# Mutations in a minibinder against ribosomal protein S27

The target was ribosomal protein S27 from Methylobacterium, possibly a single domain of it.

Target sequence: MQLLAVILVCAATTTPPDCSRDTALDVMIAPASTPFACMMTGQVTLARDPEMVEGRYTRVTCERRKV

Starting binder sequence: MSEAERRRVRGLRERIAALIRLMKMLRKIIAESPDPERARRDHAGFLRGAREALEIDRRLIPEDDEEAQRLARELEEIIDELAR

The two are predicted to dock like this:
């Protein structure tokens, strides 16, 4: 099974349910093989760029890759 | 403390807490694995990533934020446990 870690950086004014690919200020995507790997990749990516995420709402989701 | 600082501190605590939850999940994955040593090797890259994230987050923790410091210590303990 192949998943995509979808990492969303949303404006601080975005309510949490409204943070999506369509509303985010920045979207980062990385492949992952399991849900655990997906969430880890997301959290580590966000931690590596604190300037990008400062003052913003962030969300990590896992999407099934279309093949 | 300003509203912006309050949000920044809350976001930092939430990221550390998320990593703690993921490390506890990894501990369970390894413990329940039919081959725990192989499971440790297969997830070693994630442990390195978590330690890097902790190192970065620790530098951002305000000196007087005891809760964030406690969360950082908890995360470090779990990472160290899994790295043995």
């Amino acid at each position: 099974m192949q998943l995509l870690a979808v990492i969303l950086v949303c404006a601080a004014t975005t309510t949490p349910p409204d943070c999506s690919r369509d509303t985010a200020l920045d979207v980062m995507i990385a492949p992952a093989s399991t849900p655990f790997a997906c969430m880890m990749t997301g959290q580590v990516t966000l931690a590596r760029d604190p300037e990008m995420v400062e003052g913003r709402y962030t969300r990590v989701t896992c999407e099934r890759r279309k093949v | 403390m300003s509203e912006a600082e309050r949000r920044r501190v809350r976001g930092l605590r939430e990221r550390i807490a998320a990593l703690i939850r993921l490390m506890k999940m990894l501990r369970k994955i390894i413990a329940e694995s039919p081959d725990p040593e192989r499971a440790r090797r297969d997830h070693a890259g994630f442990l390195r990533g978590a330690r890097e994230a902790l190192e970065i987050d620790r530098r951002l923790i305000p000196e007087d934020d005891e809760e964030a410091q406690r969360l950082a210590r908890e995360l470090e303990e779990i990472i160290d446990e899994l790295a043995r």

All structures here were modeled, so every effect on binding is a prediction rather than a measurement.

1. Think of p.Met23Trp, in the binder's first helix, as a large downgrade to predicted binding. Met23 had rested against target Met40, whereas the tryptophan design could not be placed reliably on the target. A rigid indole probably did not fit where a flexible methionine had. The starting sequence remained the working design.

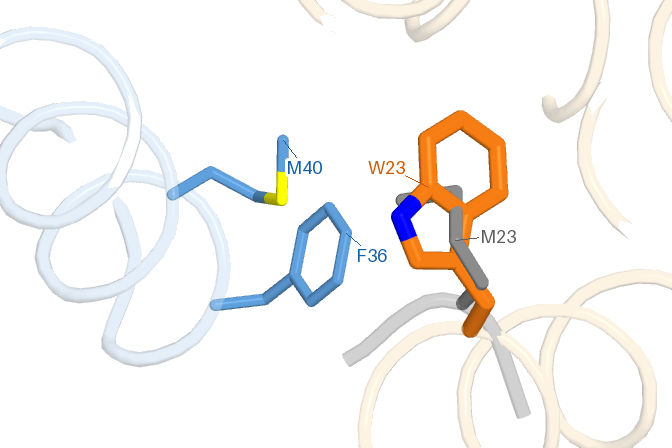
The p.Met23Trp variant laid onto the earlier pose, with the old side chain gray, the new one orange, and target Phe36 and Met40 blue. In every panel, a dashed line is a polar contact in that particular model; the discussion ignores those that don't recur across predictions.

2. The p.Glu52Gln form of the binder was predicted to grip the target far less tightly. Glu52, in the second helix, had made a salt bridge with target Arg48, and with glutamine no convincing complex emerged. Since the amide keeps nearly the same shape, the missing negative charge was the likely cause.

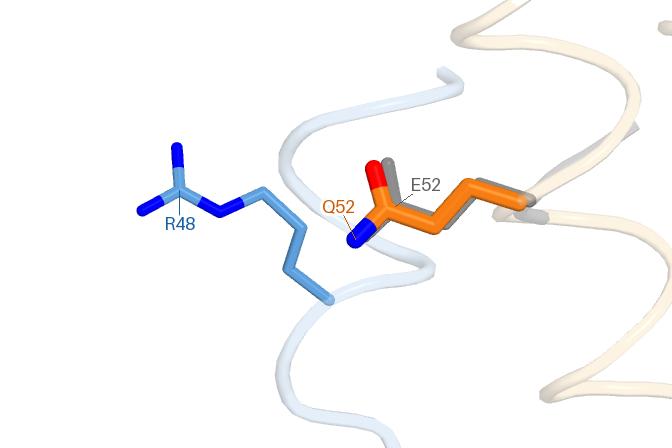
The p.Glu52Gln mutation with target Arg48.

3. The p.Gly49Arg variant was expected to bind worse. Gly49, in the second helix, had only grazed target Val44, and arginine left the binding mode uncertain. The space over that glycine may have been too tight or too nonpolar for a long, charged side chain.

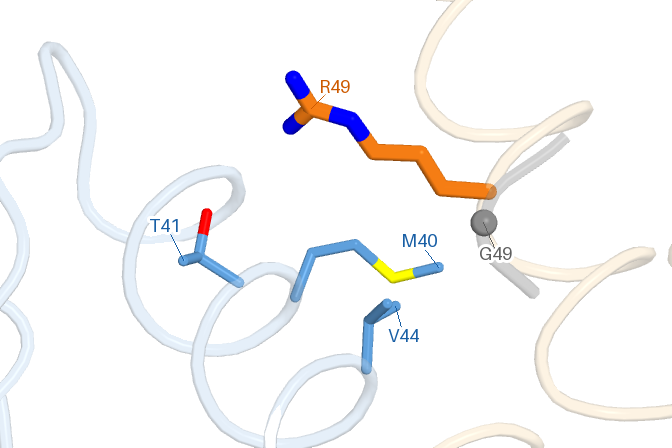
The p.Gly49Arg mutation with target Met40, Thr41 and Val44.

4. The mutation p.Arg15Trp amounted to a severe downgrade in modeled binding. From the first helix, Arg15 had brushed target Gln43, Leu46 and Val53. Tryptophan gave no well-defined complex, perhaps because its broad ring could not follow the path of the slender arginine.

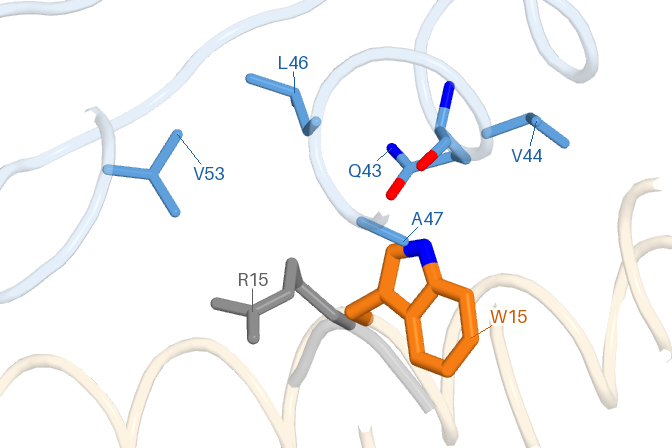
The p.Arg15Trp variant laid onto the earlier pose, with target Gln43, Val44, Leu46, Ala47 and Val53.

5. The p.Ile56Val form had a much looser predicted grip. Ile56, in the second helix, had nestled against target Ala47, Arg48 and Pro50, while the valine design found no dependable position. Both side chains are hydrophobic and beta-branched, which suggested that the reach of isoleucine's extra carbon mattered.

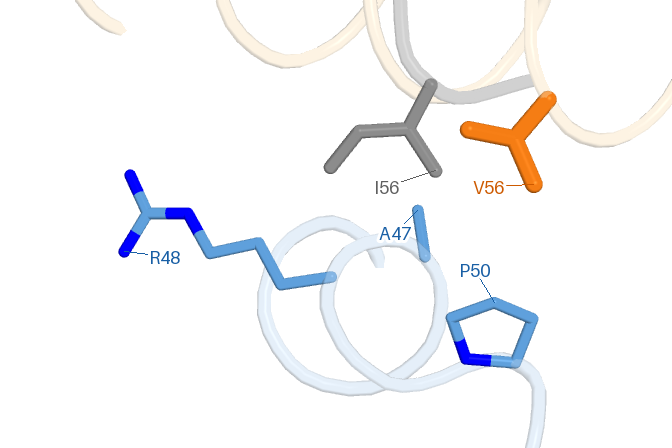
The p.Ile56Val mutation with target Ala47, Arg48 and Pro50.

6. The p.Leu19Pro variant bound far worse in the prediction. Leu19 had lain against target Met40 and Gln43, and with proline the docking became unreliable. Proline lacks both leucine's reach and a backbone amide hydrogen, so it probably disturbed the first helix as well as the packing.

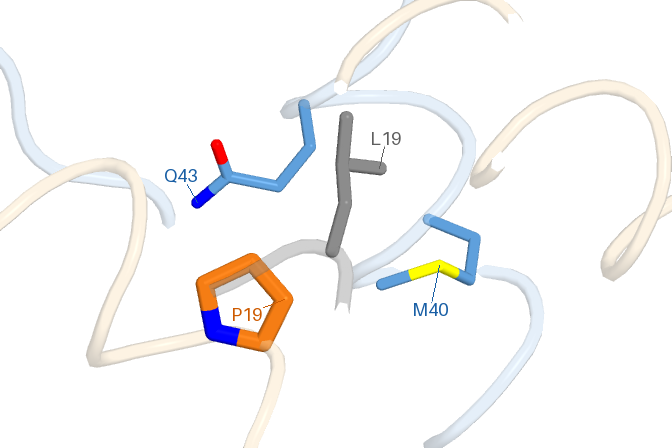
The p.Leu19Pro mutation with target Met40 and Gln43.

7. Think of p.Arg15Gln as a major downgrade to computed binding. Arginine's light contacts with target Gln43, Leu46 and Val53 gave way to a complex too uncertain to interpret. A smaller polar residue had now fared much like a bulky aromatic one, hinting that arginine's length or charge mattered more than those contacts implied.

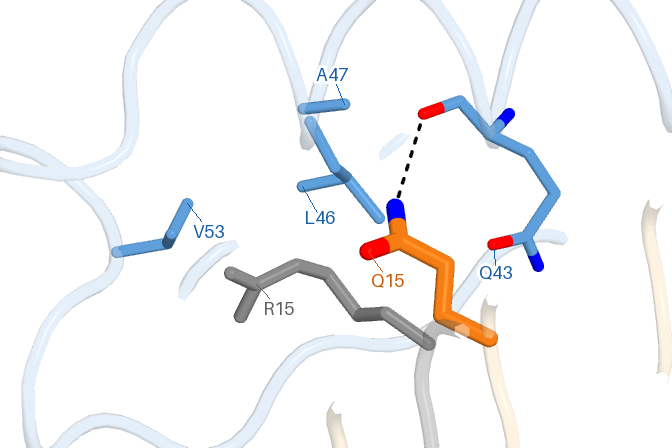
The p.Arg15Gln mutation with target Gln43, Leu46, Ala47 and Val53.

8. The p.Glu52Asp form was modeled as holding the target far less tightly. Aspartate kept the charge that had paired with target Arg48, yet the binder had no clear placement. Taken with the glutamine result, this suggested that the salt bridge needed both a carboxylate and the length to deliver it.

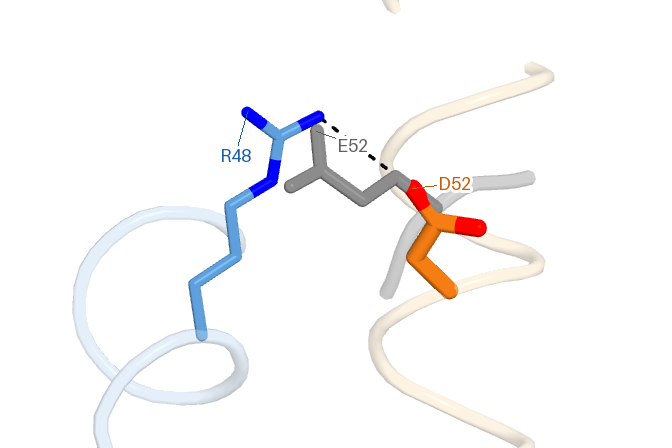
The p.Glu52Asp mutation with target Arg48.

9. The p.Leu22Tyr variant was predicted to bind much worse. Leu22, in the first helix, had sat among target Phe36, Met39, Met40 and Gln43. Tyrosine yielded no trustworthy arrangement, plausibly because its long, flat ring crowded a site that suited a compact aliphatic group. The working design was still the starting sequence.

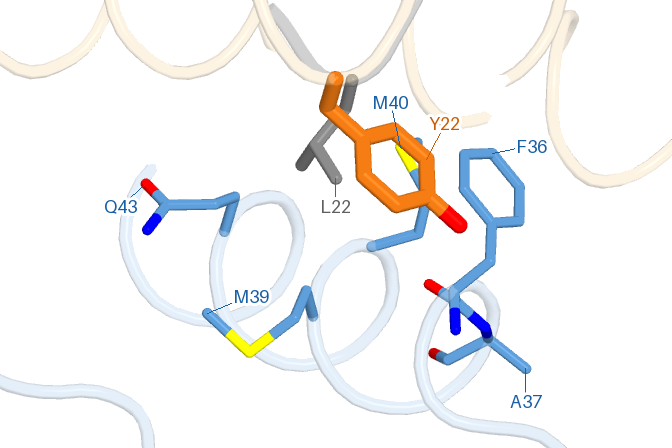
The p.Leu22Tyr variant laid onto the earlier pose, with target Phe36, Ala37, Met39, Met40 and Gln43.

10. The mutation p.Asp57Tyr was a large upgrade to predicted binding. Asp57, in the second helix, had scarcely reached target Ala47, whereas tyrosine packed against that residue and hydrogen-bonded to its backbone. Elsewhere, binder Arg15 settled onto target Leu46 and Val53, while binder Ile56 lost contact with target Arg48. A ring bearing a hydroxyl probably suited this spot better than a short carboxylate, since it could cover nonpolar surface while satisfying a backbone polar group. This became the working design.

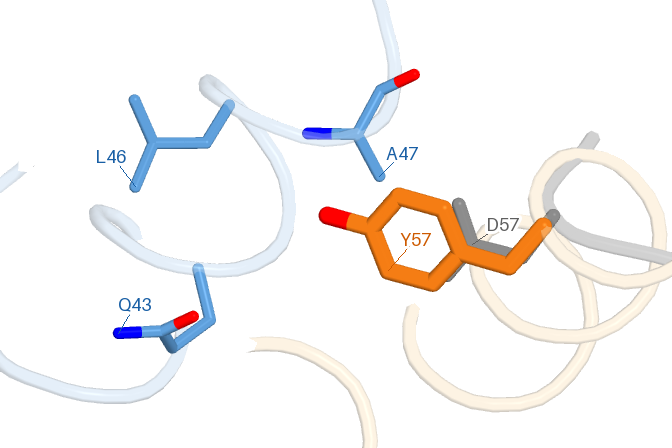
The p.Asp57Tyr mutation with target Gln43, Leu46 and Ala47.

11. The p.Glu14His form was expected to grip about as tightly as the working design. Neither side chain at this first-helix position made a lasting contact with the target, which may explain why losing the charge mattered so little. The mutation was not kept.

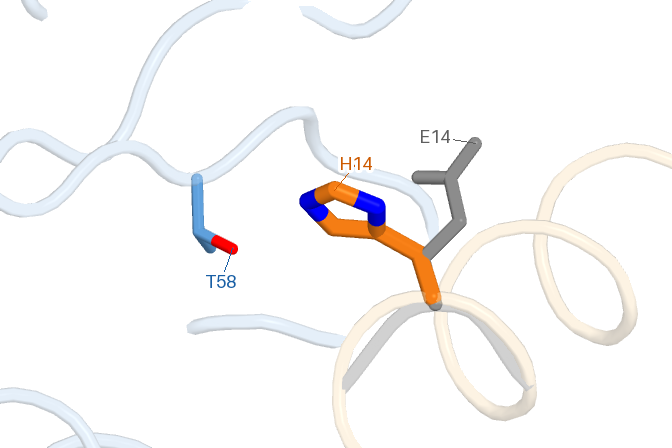
The p.Glu14His mutation with target Thr58.

12. The p.Leu22Phe variant was computed to bind far worse. Leucine had fitted against target Phe36, Met39, Met40 and Gln43, but phenylalanine left the complex unresolved, even with binder Tyr57 present. Both aromatic replacements had now fared badly, pointing to the ring's size or shape more than to tyrosine's hydroxyl.

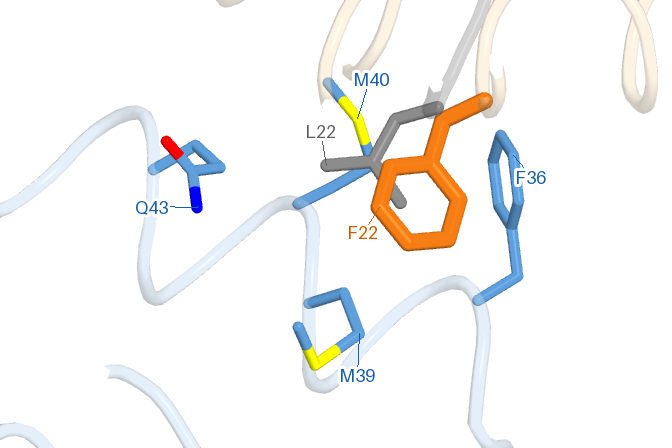
The p.Leu22Phe mutation with target Phe36, Met39, Met40 and Gln43.

13. Think of p.Asp65Glu as an upgrade to modeled binding. The position lay in a binder loop, where neither acid engaged the target steadily, and binder Arg15 lost its packing against target Val53. The contacts did not explain the gain. The mutation joined p.Asp57Tyr in the working design.

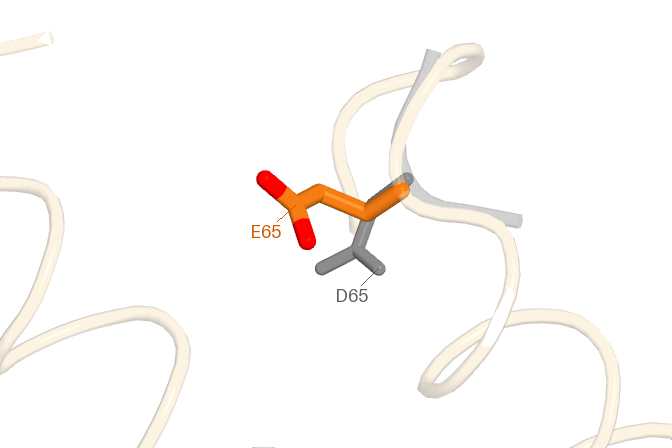
The p.Asp65Glu mutation, with no target residue near enough to draw.

14. The p.Phe46Lys form gripped less tightly in the prediction. From the second helix, Phe46 had covered target Phe36, Ala37 and Met40. Lysine reached the same residues, but binder Leu19 lost contact with target Met40. A thin chain with a charged tip was presumably a poorer match for this hydrophobic patch, and phenylalanine stayed.

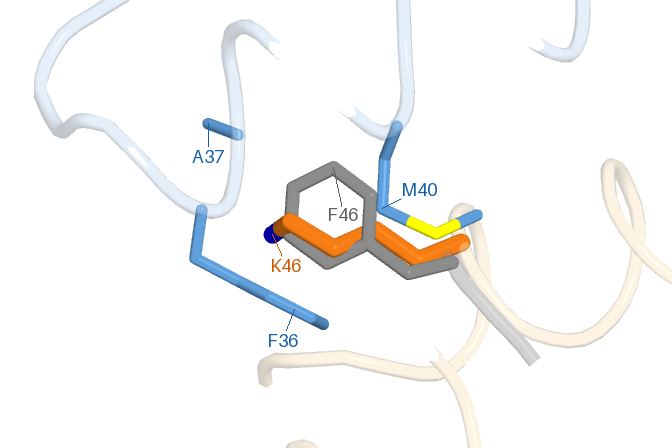
The p.Phe46Lys mutation with target Phe36, Ala37 and Met40.

15. The p.Glu14His variant, now made on the working design carrying Glu65, was predicted to bind about equally well. Again neither glutamate nor histidine kept in touch with the target, consistent with a position outside the interface. Glu14 was retained.

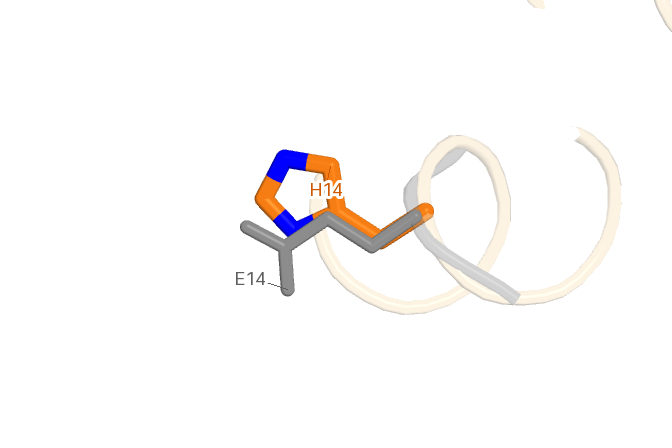
The p.Glu14His mutation, with no target residue near enough to draw.

16. The mutation p.Ile29Val came out as a downgrade to expected binding. Ile29, in the first helix, had leaned on target Phe36, whereas valine made no persistent contact. Binder Met25 also came away from target Phe36, and binder Leu22 from target Gln43, so the shorter side chain seemed to loosen packing along the helix. Isoleucine was kept.

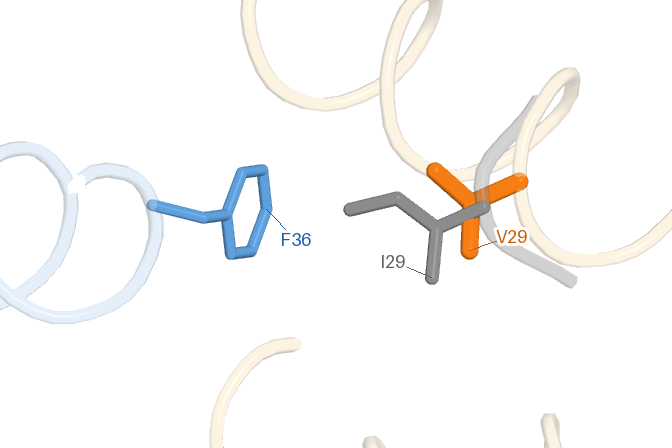
The p.Ile29Val mutation with target Phe36.

The best design overall carried p.Asp57Tyr and p.Asp65Glu. It had a confidently modeled interface and was predicted to bind far better than the starting binder.

Final binder sequence: MSEAERRRVRGLRERIAALIRLMKMLRKIIAESPDPERARRDHAGFLRGAREALEIYRRLIPEDEEEAQRLARELEEIIDELAR

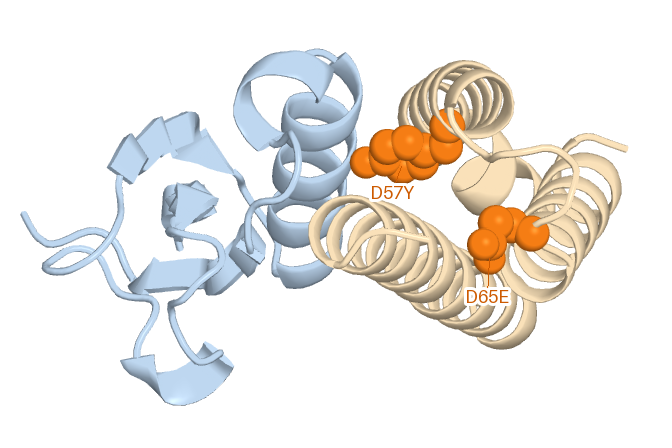
The whole final complex, with the target pale blue, the binder pale orange, and the side chains from p.Asp57Tyr and p.Asp65Glu as orange spheres.

The predictions favored a closely fitted, mostly hydrophobic face over the target's helical stretch from Phe36 to Gln43. Binder Leu19, Leu22, Met23 and Phe46 gathered around target Met40, and binder Leu22, Met25, Leu26, Ile29, His43 and Phe46 around target Phe36. Among the side chains compared, the preferences were leucine at 19 and 22, flexible methionine at 23, isoleucine at 29 and an aromatic ring at 46. Binder positions 25, 26 and 43 were never varied.

Farther along, the models favored binder Glu52 for the salt bridge to target Arg48, with binder Ile56 and Tyr57 against target Ala47 and the tyrosine hydrogen-bonded to its backbone. They also preferred arginine at binder position 15, beside target Leu46, and, for no evident reason, glutamate at 65.

The binder changes to avoid, by these predictions, were aromatic bulk at 15, 22 or 23, shorter side chains at 15, 29, 52 or 56, loss of the charge at 52, lysine at 46, arginine at 49 and proline at 19.